Substitutions in a designed minibinder against an Asp23/Gls24 family protein

The target is an Asp23/Gls24 family envelope stress response protein from an Actinomycetes bacterium, and the sequence used here may be one domain of it. The binder is a minibinder of 85 residues. Nothing here has been tested at the bench: the structures are modelled, and each effect on binding is a model's prediction.

Target sequence: MAIDPDAVVIATLSCPSVAAMASGRRDEVATYLPGRRVPGLRISSQEVEVHVVARWGVFLPAVGPEIQNAVAPLAGDVPVTVFVDDIQAPSEELALPPG

Starting design: GAEVLSASARIEPDPETGRVNVEAVTKYLFDGKPATNVIRLSFPPEGVDLSSDDELIVNKEGHIYRITVDPKADPLRPLTIERID

Here is the predicted structure of the unmutated complex.
């Protein structure tokens, strides 16, 4: 079964606990497509690795199951491993202006 | 759903670099299939204070946090992070 990396990213980023895709400590985790890369995914026939930055205040042990629920329909029988590589720090001061 | 099978957590100083790593691994069943959630945080030597094997004080982006690991007390909460400033 061919796993669609774009669909996996969309599903992952739709999870409420996820702030962003992470790419590993040395920017090493990505899926490469023609003319572009999809950070935070490593896909093989044996495993789908999903690397994320979690939102501050979320219950970290639940992040994996939440992402698994969103990604499993896209991954079929291939196991999913979720990595939380960082936590987004709270920003109480201010957000940057839009755009 | 998800059913937790095991959880572990540890604070692991790296004497080569001075960084302090915090890892928590949760293994669970999702719809009867095995899955893994890995939390892997790494903090630079500046602004960290390893007060015990199970507790780390960190300065992250100007805020002070206490990170505590206790996988045996609650497998659903193998680590906790608390802002203390």
């Amino acid at each position: 079964m061919a796993i669609d990396p774009d669909a996996v990213v969309i599903a992952t980023l739709s999870c409420p606990s996820v702030a962003a895709m992470a790419s590993g400590r040395r920017d090493e985790v990505a899926t490469y497509l023609p003319g572009r890369r999809v950070p935070g995914l490593r896909i093989s026939s044996q495993e789908v690795e999903v690397h994320v930055v979690a939102r501050w205040g979320v219950f970290l042990p639940a992040v994996g199951p939440e992402i698994q629920n969103a990604v499993a329909p896209l991954a079929g029988d291939v196991p999913v491993t979720v990595f939380v590589d960082d936590i987004q720090a709270p920003s109480e001061e201010l957000a940057l202006p839009p755009g | 759903g998800a059913e937790v099978l095991s959880a572990s957590a540890r604070i692991e100083p790296d004497p080569e670099t001075g960084r302090v790593n915090v890892e928590a691994v949760t293994k669970y069943l999702f719809d009867g299939k095995p899955a893994t959630n890995v939390i892997r945080l790494s903090f630079p030597p500046e602004g960290v204070d390893l007060s015990s094997d199970d507790e780390l004080i960190v300065n992250k982006e100007g805020h002070i946090y206490r990170i505590t690991v206790d996988p045996k007390a609650d497998p659903l909460r193998p680590l906790t992070i608390e802002r203390i400033d």

The modelled site on the target combines three kinds of surface. The first is helical, with L60, P61, G64 and P65 giving a largely nonpolar patch that continues into Q68, N69 and A72. The second is a strand, T81 to V84, whose backbone is open to pairing. The third is made of loops: D85, D86 and I87 follow the strand, A89 to E92 lie beyond them, and R25, R26, W56 and F59 complete the site. In the starting design, strand 3 of the binder (T36 to L41) runs along the target's strand and exchanges backbone hydrogen bonds with V82 and V84. Binder residues Y28 and F30 lie over the helical patch, L41 and K60 meet D86, and Y65 and I81 rest on W56.

The first step joins two substitutions, F30N and L76F, in the starting design. F30, on strand 2 of the binder, packs against the target's Q68, N69 and A72, while L76, in a loop, only grazes F59 and P61. By the model's reckoning, the doubly substituted variant is about as good a binder as the starting design, which is kept. N30 replaces the packing with a hydrogen bond to N69, and F76 grazes the same two residues as before. A polar side chain may be acceptable at position 30 because Q68 and N69 are themselves polar.

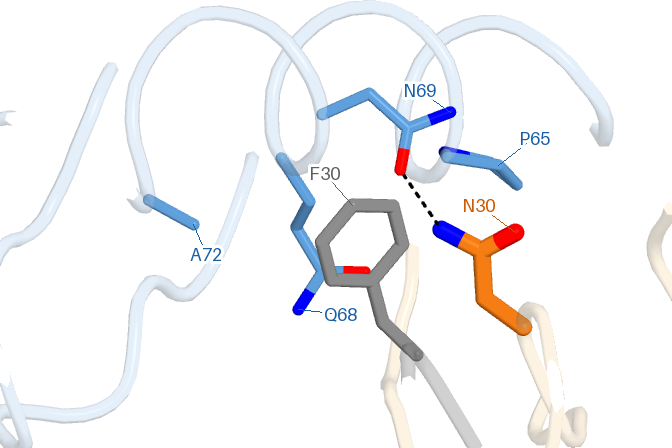
Close-up of F30N, with the old side chain in gray, the new one in orange and the target's P65, Q68, N69 and A72 in blue. In every panel, a dashed line is a polar contact in that particular model; the description keeps to bonds found in a majority of the models.

The next step pairs I39S with L41A, both on strand 3. I39 packs on the target's L60 and V84, and L41 on D86 and I87. Upon these substitutions, the complex with the target is predicted to form far less readily, and neither is carried forward. The model no longer settles on a dependable placement for the binder, so no new contacts can be read. Both changes remove nonpolar bulk, a plausible cause of the loss, but the pair does not show which matters more.

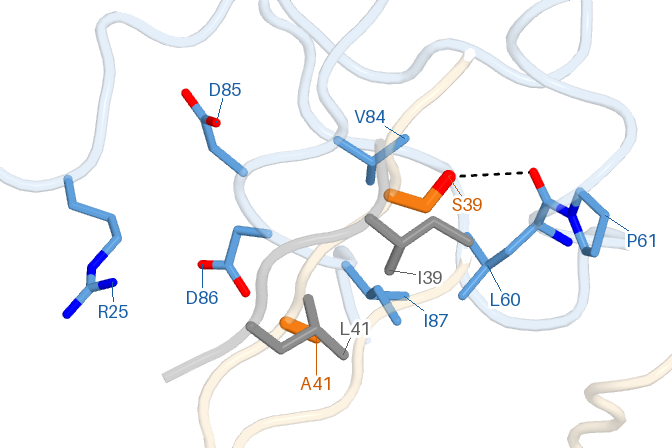
Close-up of I39S and L41A with the target's R25, L60, P61, V84, D85, D86 and I87.

K60G and H63I come together in the following step. K60, on strand 5 of the binder, forms a salt bridge with the target's D86, and H63, on strand 6, comes only marginally near P90. On this prediction, the two substitutions would make binding no different to any clear degree, and the starting design remains the best design so far. G60 has no lasting contact with the target, whereas I63 now packs on P90. A lost charge pair and a gained nonpolar contact may offset each other, though the step cannot separate them.

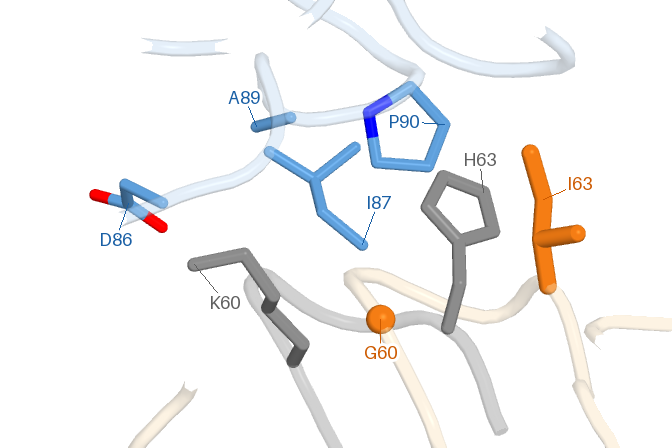
Close-up of H63I and K60G with the target's D86, I87, A89 and P90.

Y65F is a single substitution on strand 6, where Y65 packs on the target's W56. Computationally, the binder carrying Y65F binds favorably compared with the starting design, and it becomes the best design so far. F65 still packs on W56. Elsewhere, I39 gains a contact with P61 and A2 loses one with P65. The change removes only a hydroxyl group, so the likely reason is that a wholly nonpolar ring suits this place better.

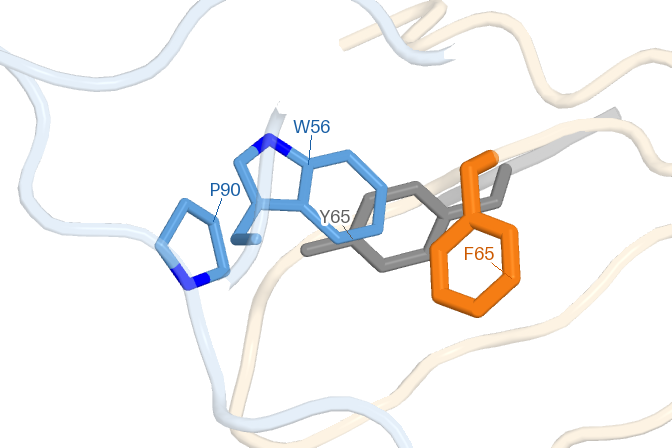
Close-up of Y65F with the target's W56 and P90.

With F65 in place, A2P and H63T are introduced together. A2, near the start of the chain, now has no lasting contact with the target, and H63 packs on P90. By the model's reckoning, the variant is a stronger binder than the best design so far, and both substitutions are carried forward. P2 packs on P65, and T63 keeps the contact with P90. The gain comes despite losses elsewhere, including the salt bridge from K33 to D77 and the backbone pairing of T36 with V82. The new nonpolar contact at P65 may help, but the credit cannot be divided between the two changes.

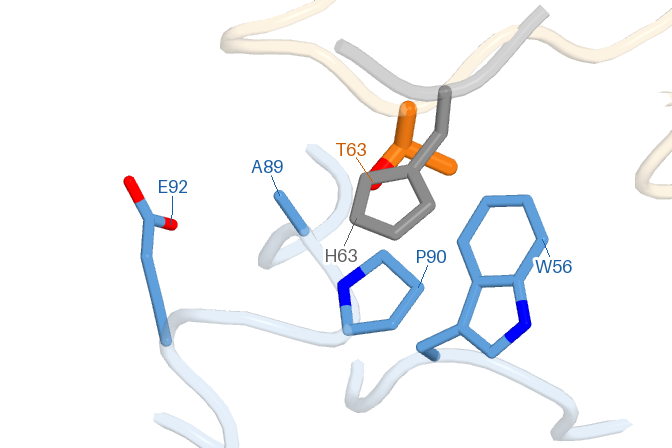
Close-up of H63T with the target's W56, A89, P90 and E92.

Position 65 is then revisited with F65Y, which restores the hydroxyl to the ring that packs on W56. Upon F65Y, the complex with the target is predicted to form far less readily, so F65 stays. Y65 still packs on W56, but N37 loses a hydrogen bond to the backbone of G64, and I81 loses its contact with L60. Since the ring contact itself persists, the added polarity is the simplest explanation, though the contacts do not prove it.

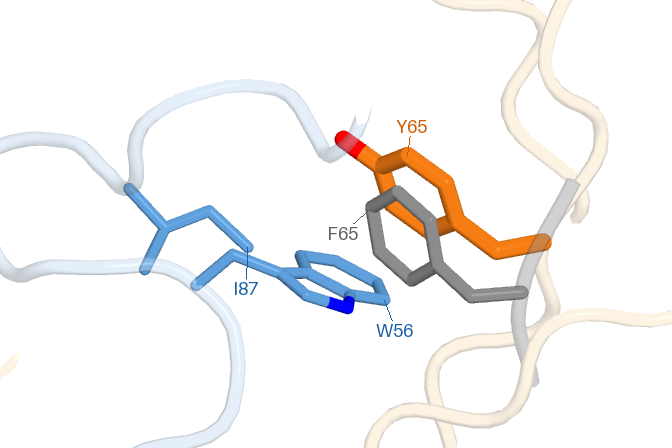
Close-up of F65Y with the target's W56 and I87.

T17E and N37L form the next pair. T17 lies in a loop without lasting contact, while the side chain of N37, on strand 3, hydrogen-bonds to the backbone of the target's L60, P61 and G64 and also packs on G64. On this prediction, the two substitutions would make binding stronger, and both join the best design so far. E17 forms salt bridges with R25 and R26, and L37 packs on P61, G64 and V82. Opposite charge and added nonpolar contact are each plausible reasons, but the pair was not tried apart.

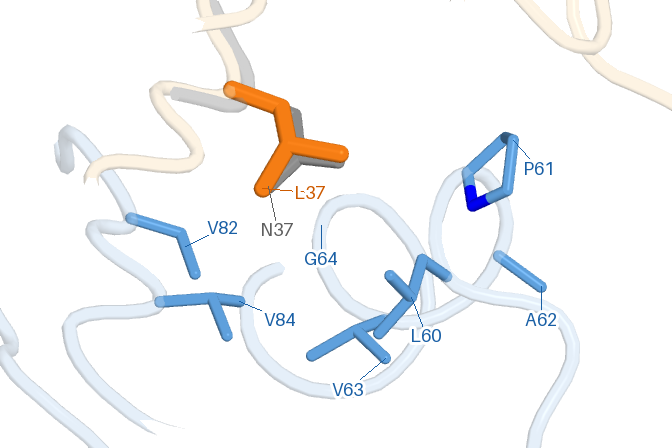
Close-up of N37L with the target's L60, P61, A62, V63, G64, V82 and V84.

R77N alters a loop residue of the binder that packs on the target's F59. Computationally, the binder carrying R77N binds comparably to the best design so far, which is left unchanged. N77 has only marginal contact with F59 and P61, and I81 loses its contact with I87. The long side chain at position 77 therefore seems to contribute little that the shorter one cannot replace.

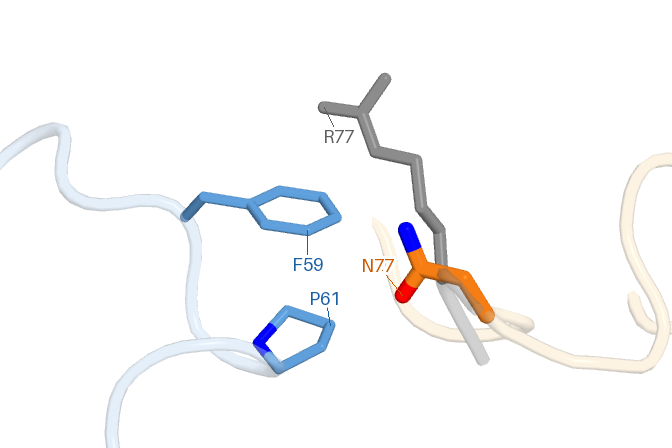
Close-up of R77N with the target's F59 and P61.

Two substitutions to acids follow, Y28D and R83E. Y28, on strand 2, packs on the target's G64 and P65, and R83, on strand 7, packs on W56. By the model's reckoning, the variant is a weaker binder than the best design so far, and neither substitution is kept. D28 has no lasting contact with the target, while E83 still packs on W56. E17 also loses its salt bridge with R26. Replacing an aromatic ring with a small charged group over a nonpolar patch is a likely cause, although R83E may share in the loss.

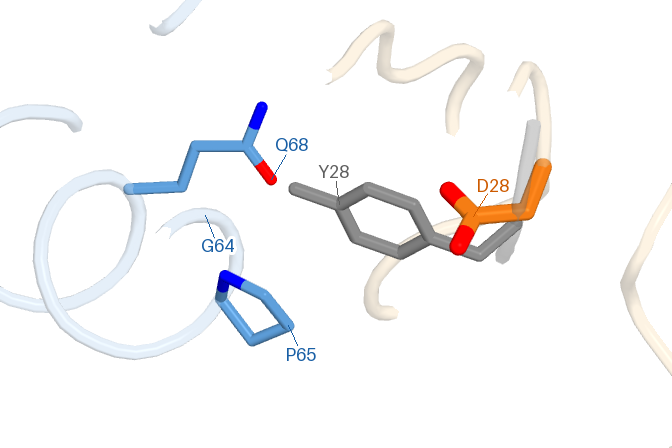
Close-up of Y28D with the target's G64, P65 and Q68.

K72E reverses a charge in a loop of the binder that has no lasting contact with the target. Upon K72E, the complex with the target is predicted to form about as readily, and K72 is retained. E72 makes no contact either, which fits a position lying away from the interface.

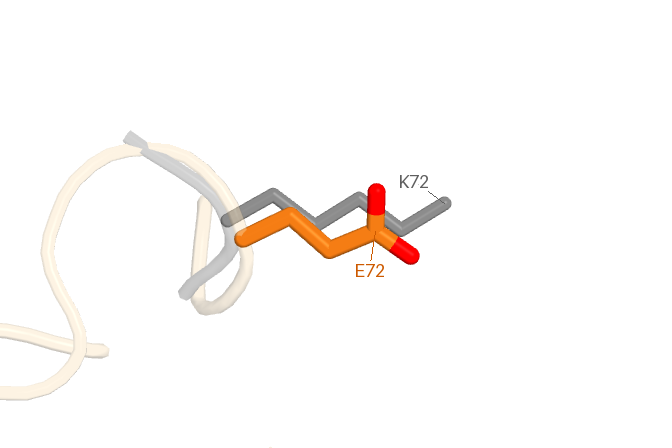
Close-up of K72E, where no target residue is close enough to be drawn.

A35G and L79F are tried together. A35, on strand 3, only skims the target's Q68, and L79, on strand 7, only skims L60. On this prediction, the pair would make binding weaker, and the best design so far stands. G35 stays at the margin, near Q68 and V80, while F79 packs on L60. Around them, F30 loses Q68, I81 loses I87, and K60 loses its hydrogen bond to the backbone of I87. One larger nonpolar contact does not make up for these changes, and the step does not show which substitution is responsible.

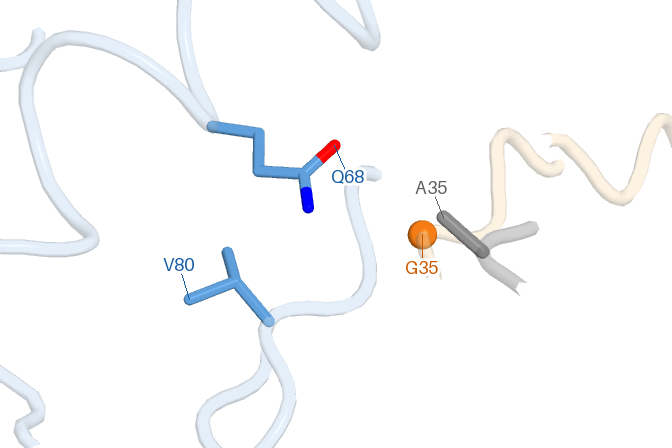
Close-up of A35G with the target's Q68 and V80.

L29K places a charge on strand 2, at a position where L29 has no lasting contact with the target. Computationally, the binder carrying L29K is comparable in its binding to the best design so far, and L29 is kept. K29 does not reach the target either, so the interface has little reason to respond.

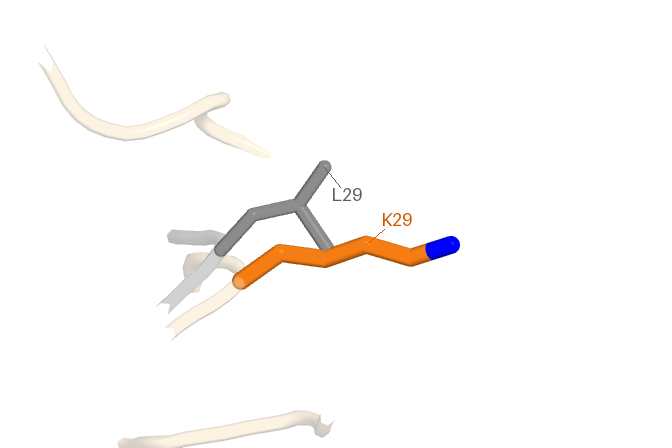
Close-up of L29K, where no target residue is close enough to be drawn.

P2Y and R40I are the next pair. P2 packs on the target's P65, and R40, on strand 3, pairs with V84 through its backbone. By the model's reckoning, the variant is a weaker binder than the best design so far, and both substitutions are dropped. Y2 still packs on P65, and I40 keeps the backbone pairing. R19 loses its contact with R25 and I81 its contact with I87, but the contacts do not clearly explain the result.

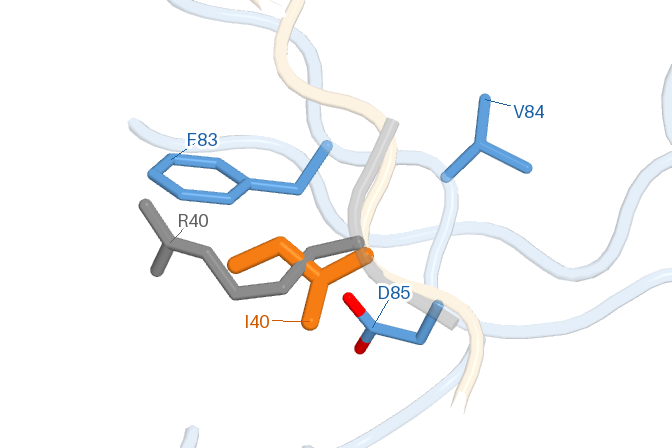
Close-up of R40I with the target's F83, V84 and D85.

V38T tests the middle of strand 3, where V38 packs on the target's F83 and pairs through its backbone with V82 and V84. Upon V38T, the complex with the target is predicted to form about as readily, and V38 remains. T38 keeps all of these contacts, while E17 loses its salt bridge with R25. Threonine is close to valine in size, which may be why the exchange is tolerated.

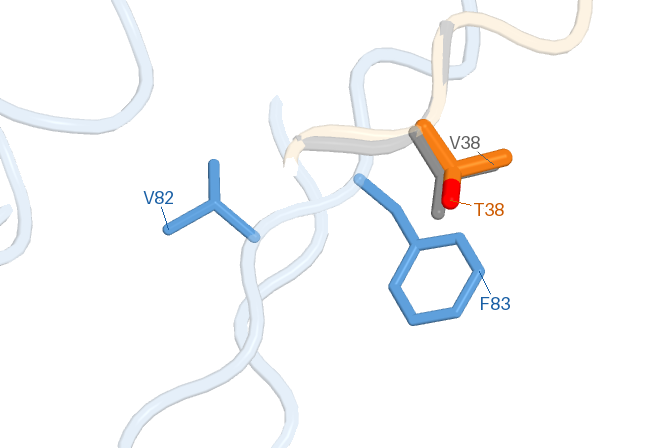
Close-up of V38T with the target's V82 and F83.

F30L and V38E are then combined. F30 now packs on the target's Q68 and N69, and V38 has the contacts just described. On this prediction, the pair would make binding no different to any clear degree, and neither change is adopted. L30 moves its packing to P65, and E38 retains both the packing on F83 and the backbone pairing. E17 loses its salt bridges with R25 and R26. Persistence of the strand pairing may help explain why even a charged residue is tolerated at position 38.

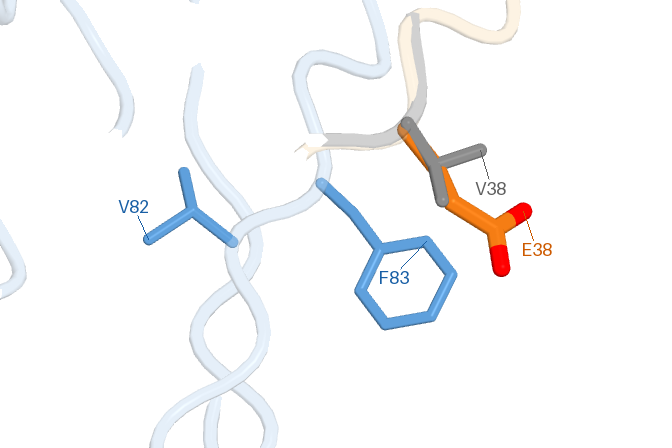
Close-up of V38E with the target's V82 and F83.

F30H and L41H put a histidine at each of two contact positions. F30 packs on Q68 and N69, and L41 on D86 and I87. Computationally, the binder carrying both binds very unfavorably compared with the best design so far, and both are rejected. H30 packs on P65 and Q68 and hydrogen-bonds to N69. H41 hydrogen-bonds to the backbone of D85 and still packs on D86, but it no longer packs on I87. Loss of that nonpolar contact is a possible reason, though the two histidines are not separated here.

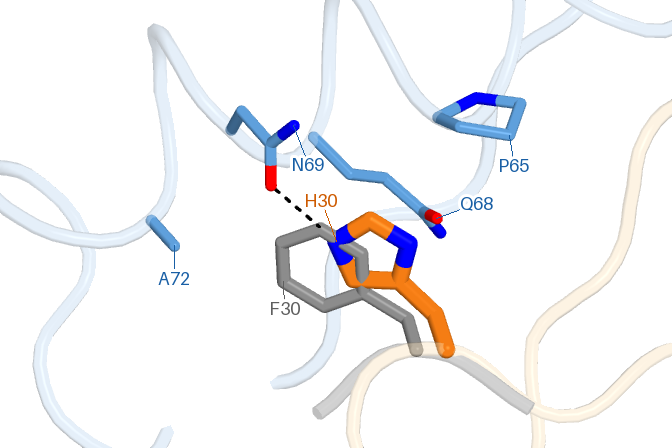
Close-up of F30H with the target's P65, Q68, N69 and A72.

L41K changes position 41 alone, starting from the same packing on D86 and I87. By the model's reckoning, the L41K variant is a far weaker binder than the best design so far, and L41 stays. K41 packs on D86 and forms a salt bridge with it, yet the contact with I87 is gone. The new charge pair evidently does not compensate in the prediction, probably because a nonpolar side chain is needed beside I87.

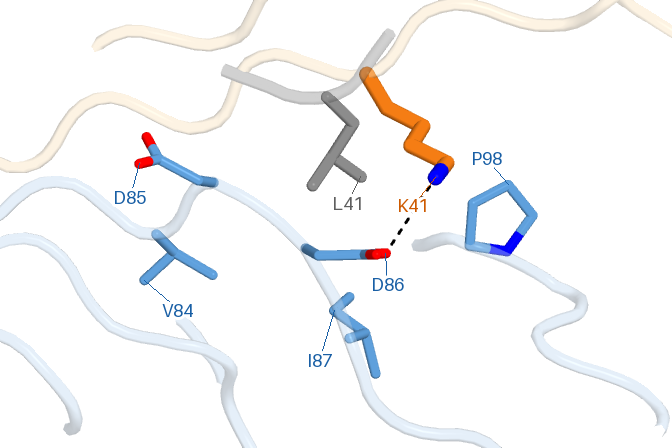
Close-up of L41K with the target's V84, D85, D86, I87 and P98.

E61Q removes a charge from a loop of the binder where E61 sits close to the target's E92, like charge facing like. Upon E61Q, the complex with the target is predicted to form about as readily, and E61 is kept. Q61 hydrogen-bonds to E92 and packs on it, and its backbone hydrogen-bonds to S91. K60 and T63 also gain contacts with S91. The contacts do not explain why these additions bring no clear gain.

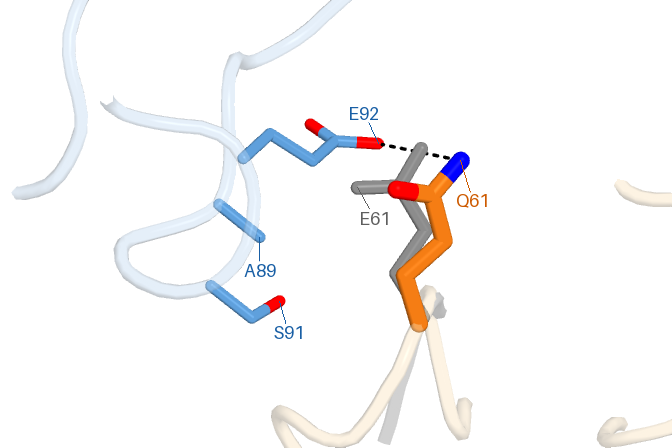
Close-up of E61Q with the target's A89, S91 and E92.

The best design overall therefore carries A2P, T17E, N37L, H63T and Y65F, and it is predicted to bind far more strongly than the starting design.

Final design: GPEVLSASARIEPDPEEGRVNVEAVTKYLFDGKPATLVIRLSFPPEGVDLSSDDELIVNKEGTIFRITVDPKADPLRPLTIERID

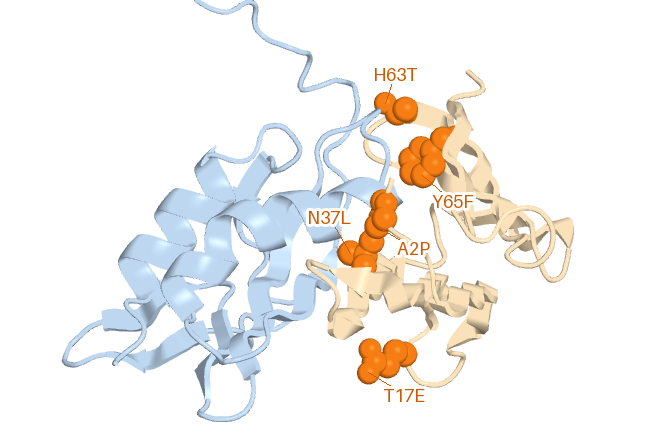
The whole final complex, with the target in pale blue, the binder in pale orange and the side chains that differ from the start as orange spheres.

Taken together, the predictions favor a binder that lays a strand along the target's V82 and V84 and surrounds it with nonpolar side chains. Position 41 is the most sensitive on that strand: alanine, histidine and lysine all accompany large predicted losses, and lysine does so alone. Leucine is favored there, against I87, even though D86 is close by. I39, on L60 and V84, probably also needs nonpolar bulk, but it was changed only together with L41. Position 38 is more permissive, provided that the backbone pairing persists.

Against W56, the predictions favor phenylalanine at position 65 and disfavor tyrosine, a preference seen in both directions. Over the helical patch, they favor leucine at position 37 and proline at position 2, and an aromatic residue rather than an acid at position 28, though each of these was tested only alongside another change. Position 30 accepts asparagine or leucine in pairs with little predicted effect, so its phenylalanine does not appear essential. Threonine at position 63 suits the contact with P90, again with shared credit.

Charge is best used where it finds its opposite, as E17 appears to do with R25 and R26, although variants that lose one or both of those salt bridges can still be predicted to bind about as well. K60 can pair with D86, but its loss alongside H63I has no clear effect. What the predictions advise against is polarity or charge in place of the nonpolar contacts at positions 41 and 65. Changes at positions 29 and 72, away from the target, offer little either way.